The target is a STAS/SEC14 domain-containing protein from an Anaerolineales bacterium.

Target sequence: MHKIDASESPLIVMHTYEPIMKADMFAITGAGDELIAQGQPFALVIVNDGGDGKDRERGANAVLTQWVKDKKPALQRLCVGMASVVPTSAMLAFYGPLVKKVASTMYGFPFEMFTDVDDARAWVSARLN

Starting minibinder: NEAQDAILKAVRRLLREARSMSRSQLREHLSNLIHFVVYFMDGVYPEHLGKFEAILREFEGMPNATTDELIRLARKLLKKLQEVFAAANAAEAQ

Modelled complex:
């Protein structure tokens, strides 16, 4: 399941709820296509509200990865940053460097991890200005 | 390949530190790392995903694993990652 909160556009908060299905990724990437079509800089906050993101349909990540590949020039031009919210500081300290390195290699736009949604909002908002 | 290197470094770090953490900490870190690898393979190397799903099933089948059993599984993960990344790199060189 998913929820897309555009109330603070061009800051978009995307919520995911386990199990994360291919249909959720199609909806999320479809919303991304709409943001790209608007042609204005935007920022993303990603929150998994039902857990730590482990329960996923097989192939769901491939939908997201293929979309990022297909849209990489537009995302690099328009996405000023993406912030991911993780549940604990221990998870951030141990896995933050790994996730940031893999994400920066795959996405090519600024990425950061936080334990607090408000900190994530503040970071991406600063990048919009 | 920077993403491959980062994943290998994370597994090697876990193995290096495994005996200096509690069994429950080791289990938690290994769980997160296996799930991240499965997530990565599903997105990037889906043809190899089944190999890592097998490791995840083995991990889930040992809820009371000893430190030595967890270390053995982490070494299995490392070996499989090395094999898969070598195969992936060879395919890209063609």
């Amino acid at each position: 399941m998913h929820k897309i909160d555009a109330s603070e556009s061009p800051l978009i908060v995307m919520h995911t709820y386990e199990p994360i299905m291919k249909a959720d990724m199609f909806a999320i990437t479809g919303a991304g296509d709409e943001l790209i079509a608007q042609g204005q800089p935007f920022a993303l906050v990603i929150v998994n509200d039902g857990g730590d993101g482990k329960d996923r349909e097989r192939g769901a990540n491939a939908v997201l990865t293929q979309w990022v590949k297909d849209k990489k020039p537009a995302l690099q031009r328009l996405c000023v940053g993406m912030a991911s919210v993780v549940p604990t500081s221990a998870m951030l300290a141990f896995y933050g460097p790994l996730v940031k390195k893999v994400a920066s290699t795959m996405y090519g736009f600024p990425f950061e991890m936080f334990t607090d949604v408000d900190d994530a909002r503040a970071w991406v908002s600063a990048r919009l200005n | 390949n920077e993403a491959q290197d980062a994943i290998l470094k994370a597994v090697r770090r876990l193995l290096r530190e495994a005996r200096s953490m509690s069994r429950s900490q080791l289990r938690e870190h290994l769980s997160n790392l296996i799930h991240f690898v499965v997530y990565f393979m599903d997105g990037v190397y889906p043809e190899h995903l089944g190999k890592f799903e097998a490791i995840l099933r083995e991990f889930e089948g040992m809820p009371n694993a000893t430190t030595d059993e967890l270390i053995r599984l982490a070494r299995k993960l490392l070996k499989k990652l090395q094999e898969v990344f070598a195969a992936a790199n060879a395919a890209e060189a063609q």

All structures and binding effects described here come from computation, not from measurement.

## Variant 1: A6L+A10S

A6L+A10S, in the binder's first helix, is predicted to impair binding. In the starting design, Ala6 rests against target Lys101 and Ala10 against target Leu98. The variant cannot be placed reliably on the target, so its contacts are unknown. Leucine may be too bulky, or serine too polar for its hydrophobic neighbour, but their effects cannot be separated.

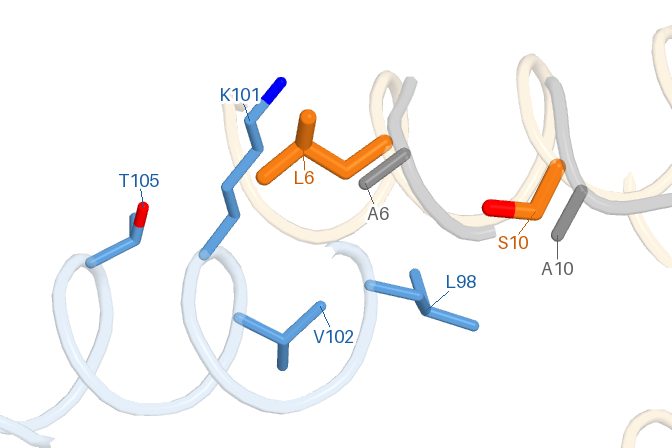
A6L+A10S near target Leu98, Lys101, Val102 and Thr105, with old side chains in gray, new ones in orange and target residues in blue. Here and below, any dashes link polar atoms that lie close in one sampled model; the text counts only contacts that most of the models share.

## Variant 2: E28R+D42E

E28R+D42E, in the second helix, underperforms in silico. Binder Glu28 only grazes target Tyr95, and arginine finds no lasting partner. Binder Asp42 lies along target Arg58, Gly59 and Asn61, hydrogen-bonding to the backbone of Gly59 and Asn61. Glutamate keeps the Gly59 bond and reaches target Ala62, but lets go of Arg58 and Asn61. This looser hold may contribute, although neither change is isolated.

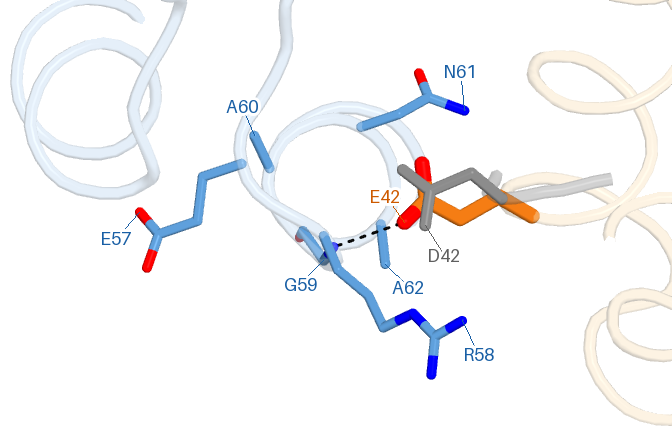
D42E beside the target stretch from Glu57 to Ala62.

## Variant 3: E53Q

With E53Q, in the third helix, the design is expected to be a weaker binder. The salt bridge from binder Glu53 to target Arg58 becomes a hydrogen bond. Since glutamine is nearly the same size as glutamate, the negative charge is probably what matters here.

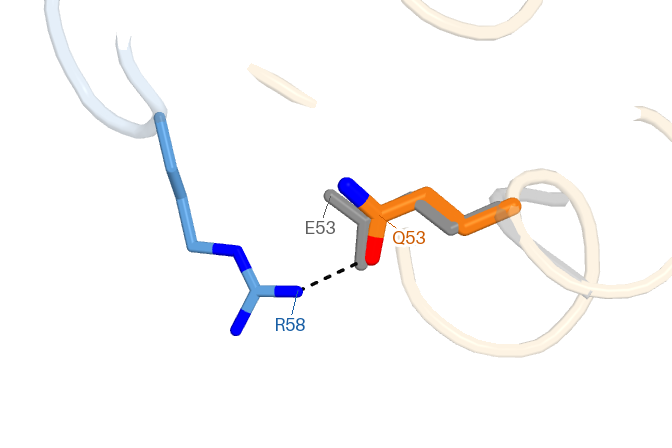
E53Q with target Arg58.

## Variant 4: E17K

E17K, in the first helix, leaves predicted binding about the same and is not kept. Binder Glu17 only brushes target Phe94, and lysine makes no persistent contact. Elsewhere, binder Phe40 picks up target Met106. Tolerance of a charge reversal suggests that this position is peripheral.

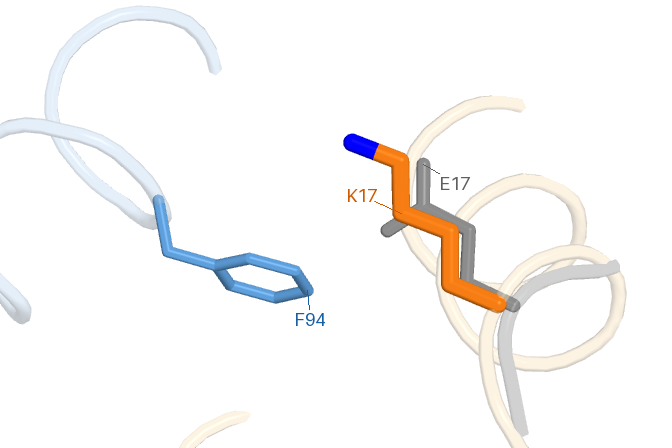
E17K near target Phe94.

## Variant 5: H35Q

The second-helix change H35Q is predicted to impair binding. Binder His35 lies against target Lys54, and glutamine preserves that contact while adding a hydrogen bond. The contacts therefore do not explain the loss, and an extra hydrogen bond is evidently no guarantee of improvement.

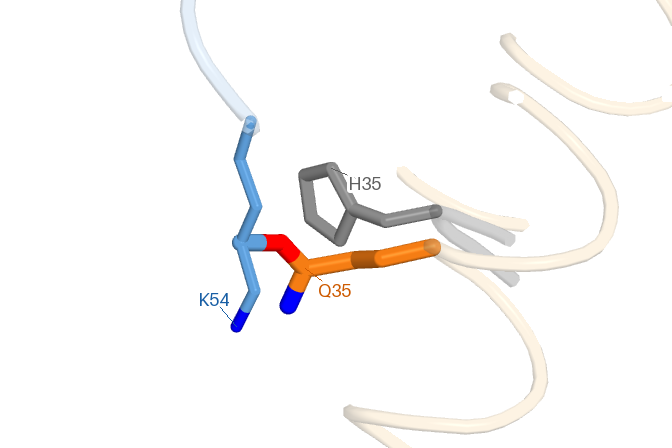
H35Q beside target Lys54.

## Variant 6: V44I

V44I, in the second helix, performs much like the running best in silico and is set aside. Binder Val44 touches target Met106, and the larger isoleucine also reaches target Thr65. There appears to be room for another carbon, but little reward for it.

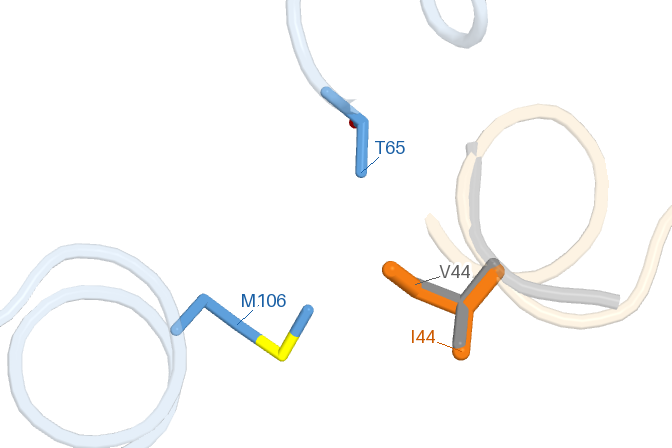
V44I with target Thr65 and Met106.

## Variant 7: N32Q+F36H

N32Q+F36H, in the second helix, is expected to give a weaker binder. Binder Asn32 hydrogen-bonds to target Lys54 and touches Tyr95, while binder Phe36 covers target Leu98, Val99 and Val102. No dependable arrangement emerges for the variant. Polar histidine plausibly suits this hydrophobic patch poorly, though the longer glutamine could also be responsible.

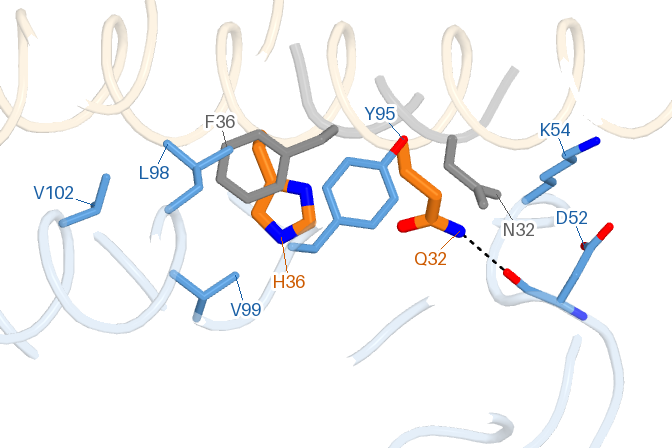
N32Q+F36H among target Asp52, Lys54, Tyr95, Leu98, Val99 and Val102.

## Variant 8: G43P

In silico, G43P underperforms the running best. Binder Gly43, in the second helix, sits just within reach of target Asn61, Ala62 and Thr65. With proline, the binding mode is uncertain. Proline lacks the backbone amide hydrogen that a helix uses, so it may distort the segment carrying binder Asp42.

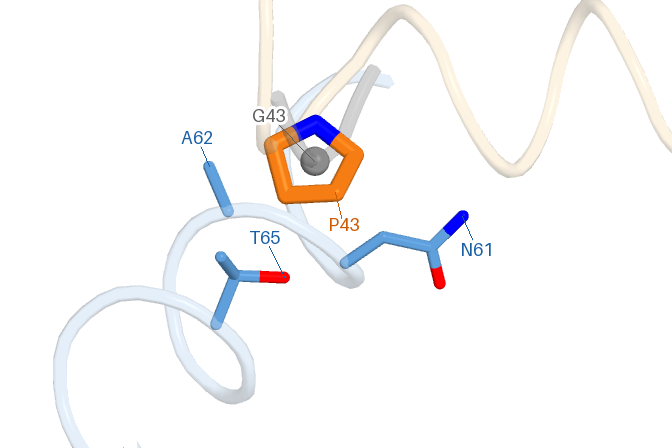
G43P laid onto the earlier design's pose, near target Asn61, Ala62 and Thr65.

## Variant 9: L14F+D42E

L14F+D42E makes no appreciable difference to predicted binding and is not retained. In the first helix, binder residue 14 only skims target Phe94 with either side chain. Binder Glu42 this time preserves the backbone hydrogen bonds to target Gly59 and Asn61, and also touches Ala62. Comparison with variant 2 suggests that glutamate is acceptable when the Asn61 bond survives, although the accompanying changes differ.

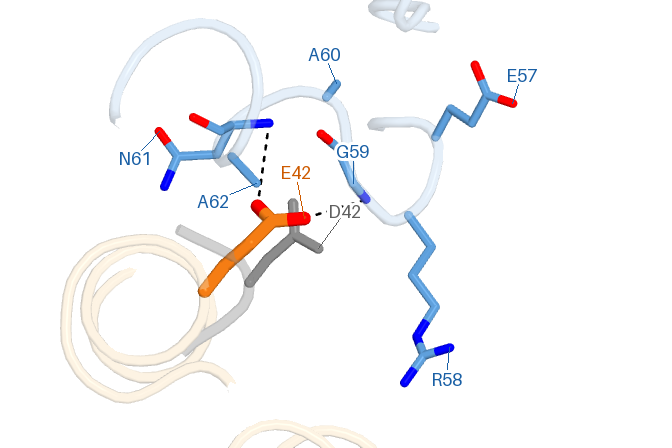
D42E alongside target residues Glu57 to Ala62, including Gly59 and Asn61.

## Variant 10: E17D+F36M

E17D+F36M is predicted to impair binding. Binder Asp17 loses a marginal contact with target Phe94, while binder Met36 meets target Leu98, Val99 and Val102, as phenylalanine does. New contacts appear elsewhere, but binder Ala10 parts from target Leu98. A flexible methionine may fill the patch less well than an aromatic ring, though the pairing leaves the cause open.

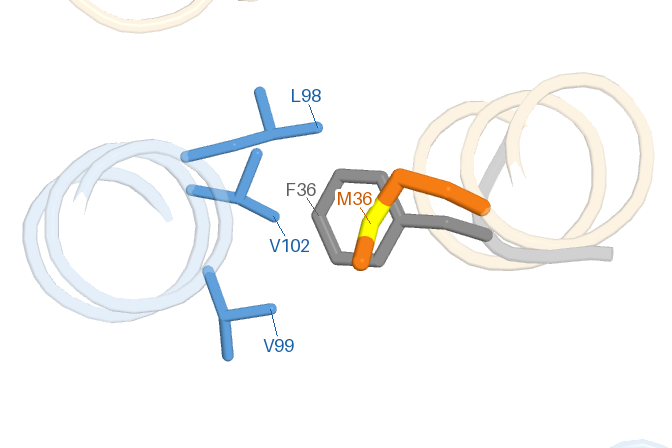
F36M against target Leu98, Val99 and Val102.

## Variant 11: Y39R

Y39R, in the second helix, is predicted to improve binding and becomes the running best. Like tyrosine, binder Arg39 lies against target Arg56 and makes a backbone hydrogen bond with target Asn61. It also brings a positive charge close to Arg56, which would ordinarily be unfavourable. Arginine side chains can stack despite their charge, but the contacts offer no clear reason for the gain.

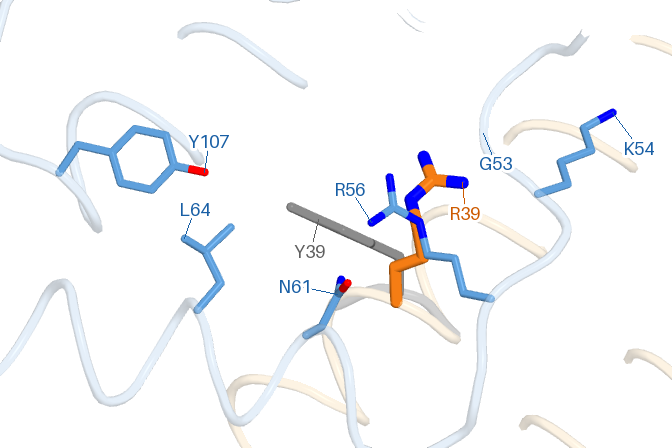
Y39R among target Gly53, Lys54, Arg56, Asn61, Leu64 and Tyr107.

## Variant 12: A3E

A3E, early in the first helix, outperforms the running best in silico and is carried forward with Y39R. Binder Ala3 touches target Val102 and Thr105, and glutamate extends this contact to Met106. Neighbouring binder Glu2 gains a hydrogen bond to Thr105. No new salt bridge appears, so the benefit may owe more to reach than to charge.

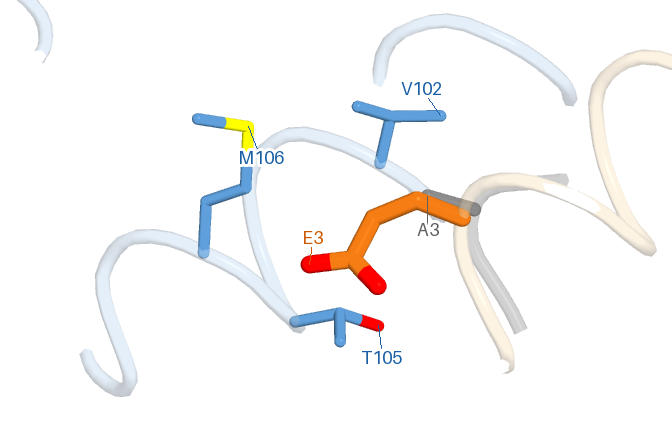
A3E with target Val102, Thr105 and Met106.

## Variant 13: N32G

The N32G variant is expected to be a weaker binder. Glycine makes a backbone hydrogen bond with target Tyr95, but gives up asparagine's packing there and its bond to target Lys54. Binder Phe36 and Arg39 also lose the contacts they have with Tyr95 in the running best. A side chain here seems to help hold this region together, and glycine may also destabilise the helix.

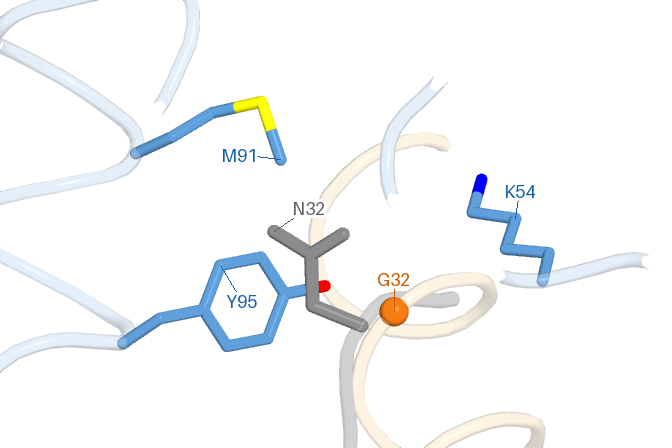
N32G near target Lys54, Met91 and Tyr95.

## Variant 14: D42Y

D42Y is predicted to impair binding severely. The hydrogen bonds from binder Asp42 to the backbone of target Gly59 and Asn61 disappear, and the binder shifts. Tyr42 instead meets target Lys69 and bonds to its backbone. A bulky neutral ring presumably cannot replace a compact carboxylate that helps fix the binder's position.

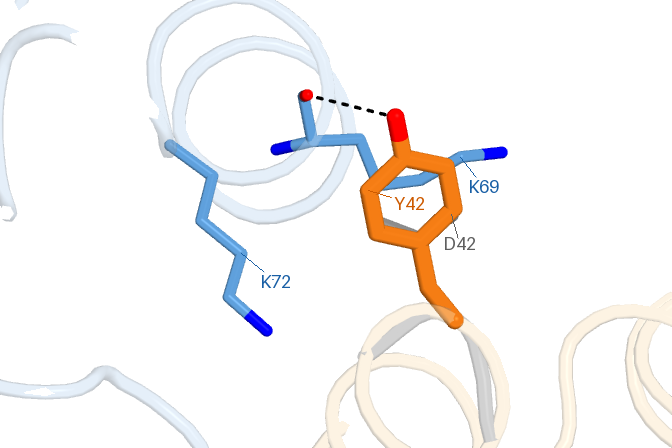
D42Y near target Lys69 and Lys72, with the old binder laid onto the new pose.

## Variant 15: G50Q

Predicted binding is essentially unchanged by G50Q, in the third helix, and the change is dropped. Glycine and glutamine alike make only glancing contact with target Arg58, so the added side chain appears to contribute little.

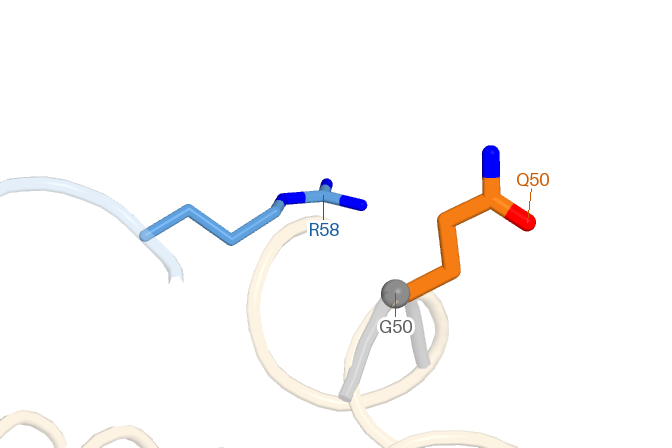
G50Q near target Arg58.

## Variant 16: L33F

L33F, in the second helix, roughly matches the running best in silico and is not adopted. Binder Leu33 only grazes target Phe94 and Leu98, whereas phenylalanine settles against both and against Tyr95. Binder Met21 also reaches Phe94. As with V44I, broader contact brings no evident predicted gain.

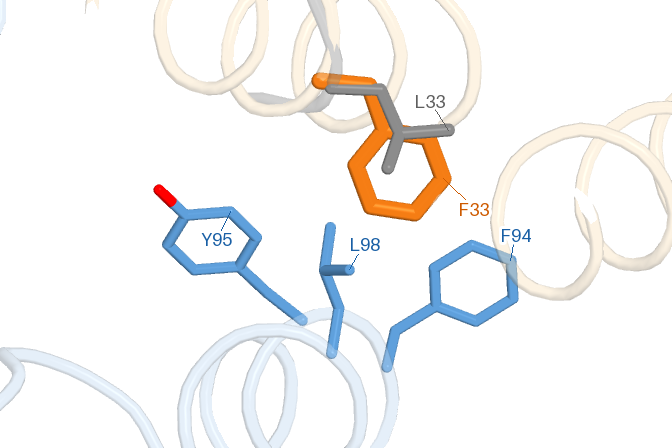
L33F with target Phe94, Tyr95 and Leu98.

## Variant 17: E17D+G50Y

E17D+G50Y underperforms in silico. Binder Asp17 again loses the faint contact with target Phe94, and Tyr50 engages target Arg58 as little as glycine does. These contacts do not account for the result. E17D also occurs in variant 10, and aspartate's low helix propensity could be a shared cause, but it is not tested alone.

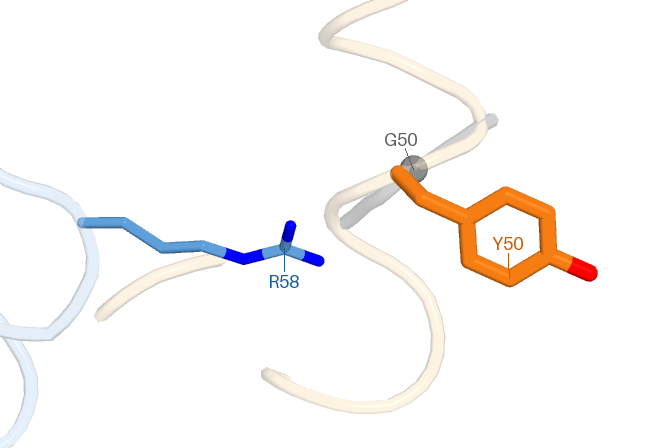
G50Y near target Arg58.

## Variant 18: N32D+L81A

N32D+L81A is expected to give a stronger binder, and both changes are kept. Binder Asp32 turns asparagine's hydrogen bond with target Lys54 into a salt bridge, stays against target Tyr95 and adds Met91. The new charge pair plausibly outweighs repulsion from nearby target Asp52. Binder residue 81, in the fourth helix, has no sustained target contact before or after, though an indirect contribution cannot be excluded.

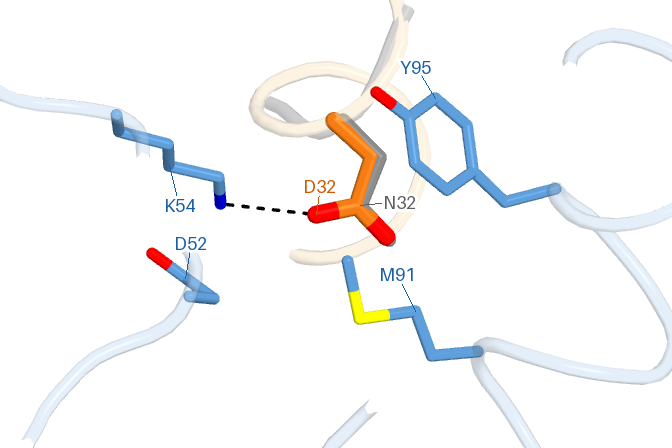
N32D among target Asp52, Lys54, Met91 and Tyr95.

## What the predictions favour

The best design overall carries A3E+N32D+Y39R+L81A. It far outperforms the starting design in silico, and its interface is predicted with confidence.

Final sequence: NEEQDAILKAVRRLLREARSMSRSQLREHLSDLIHFVVRFMDGVYPEHLGKFEAILREFEGMPNATTDELIRLARKLLKKAQEVFAAANAAEAQ

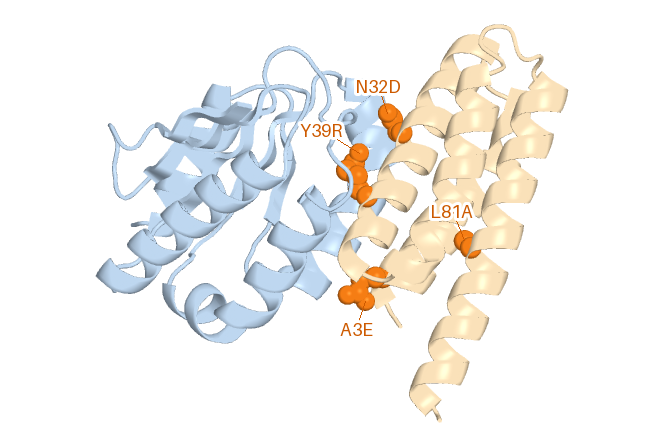
The whole final complex, with the target in pale blue, the binder in pale orange and side chains that differ from the start as orange spheres.

Along the target stretch from Lys54 to Asn61, the predictions favour well-placed acidic side chains. Binder Asp42 bonds to the backbone of Gly59 and Asn61, and glutamate there is at best tolerated. Binder Glu53 pairs with Arg58, and binder Asp32 with Lys54, although the support for Asp32 comes from a paired change. Nearby on the binder, histidine is preferred to glutamine at position 35, and arginine to tyrosine at 39.

On the target's largely hydrophobic helical surface from Phe94 to Met106, the favoured binder keeps aromatic Phe36 and small Ala6 and Ala10, each examined only in paired changes, and has the longer glutamate at position 3. Larger hydrophobic residues at binder positions 33 and 44 add contact without predicted benefit. The predictions argue against neutralising binder Glu53, against glycine at 32 or proline at 43, and most strongly against a bulky aromatic in place of Asp42.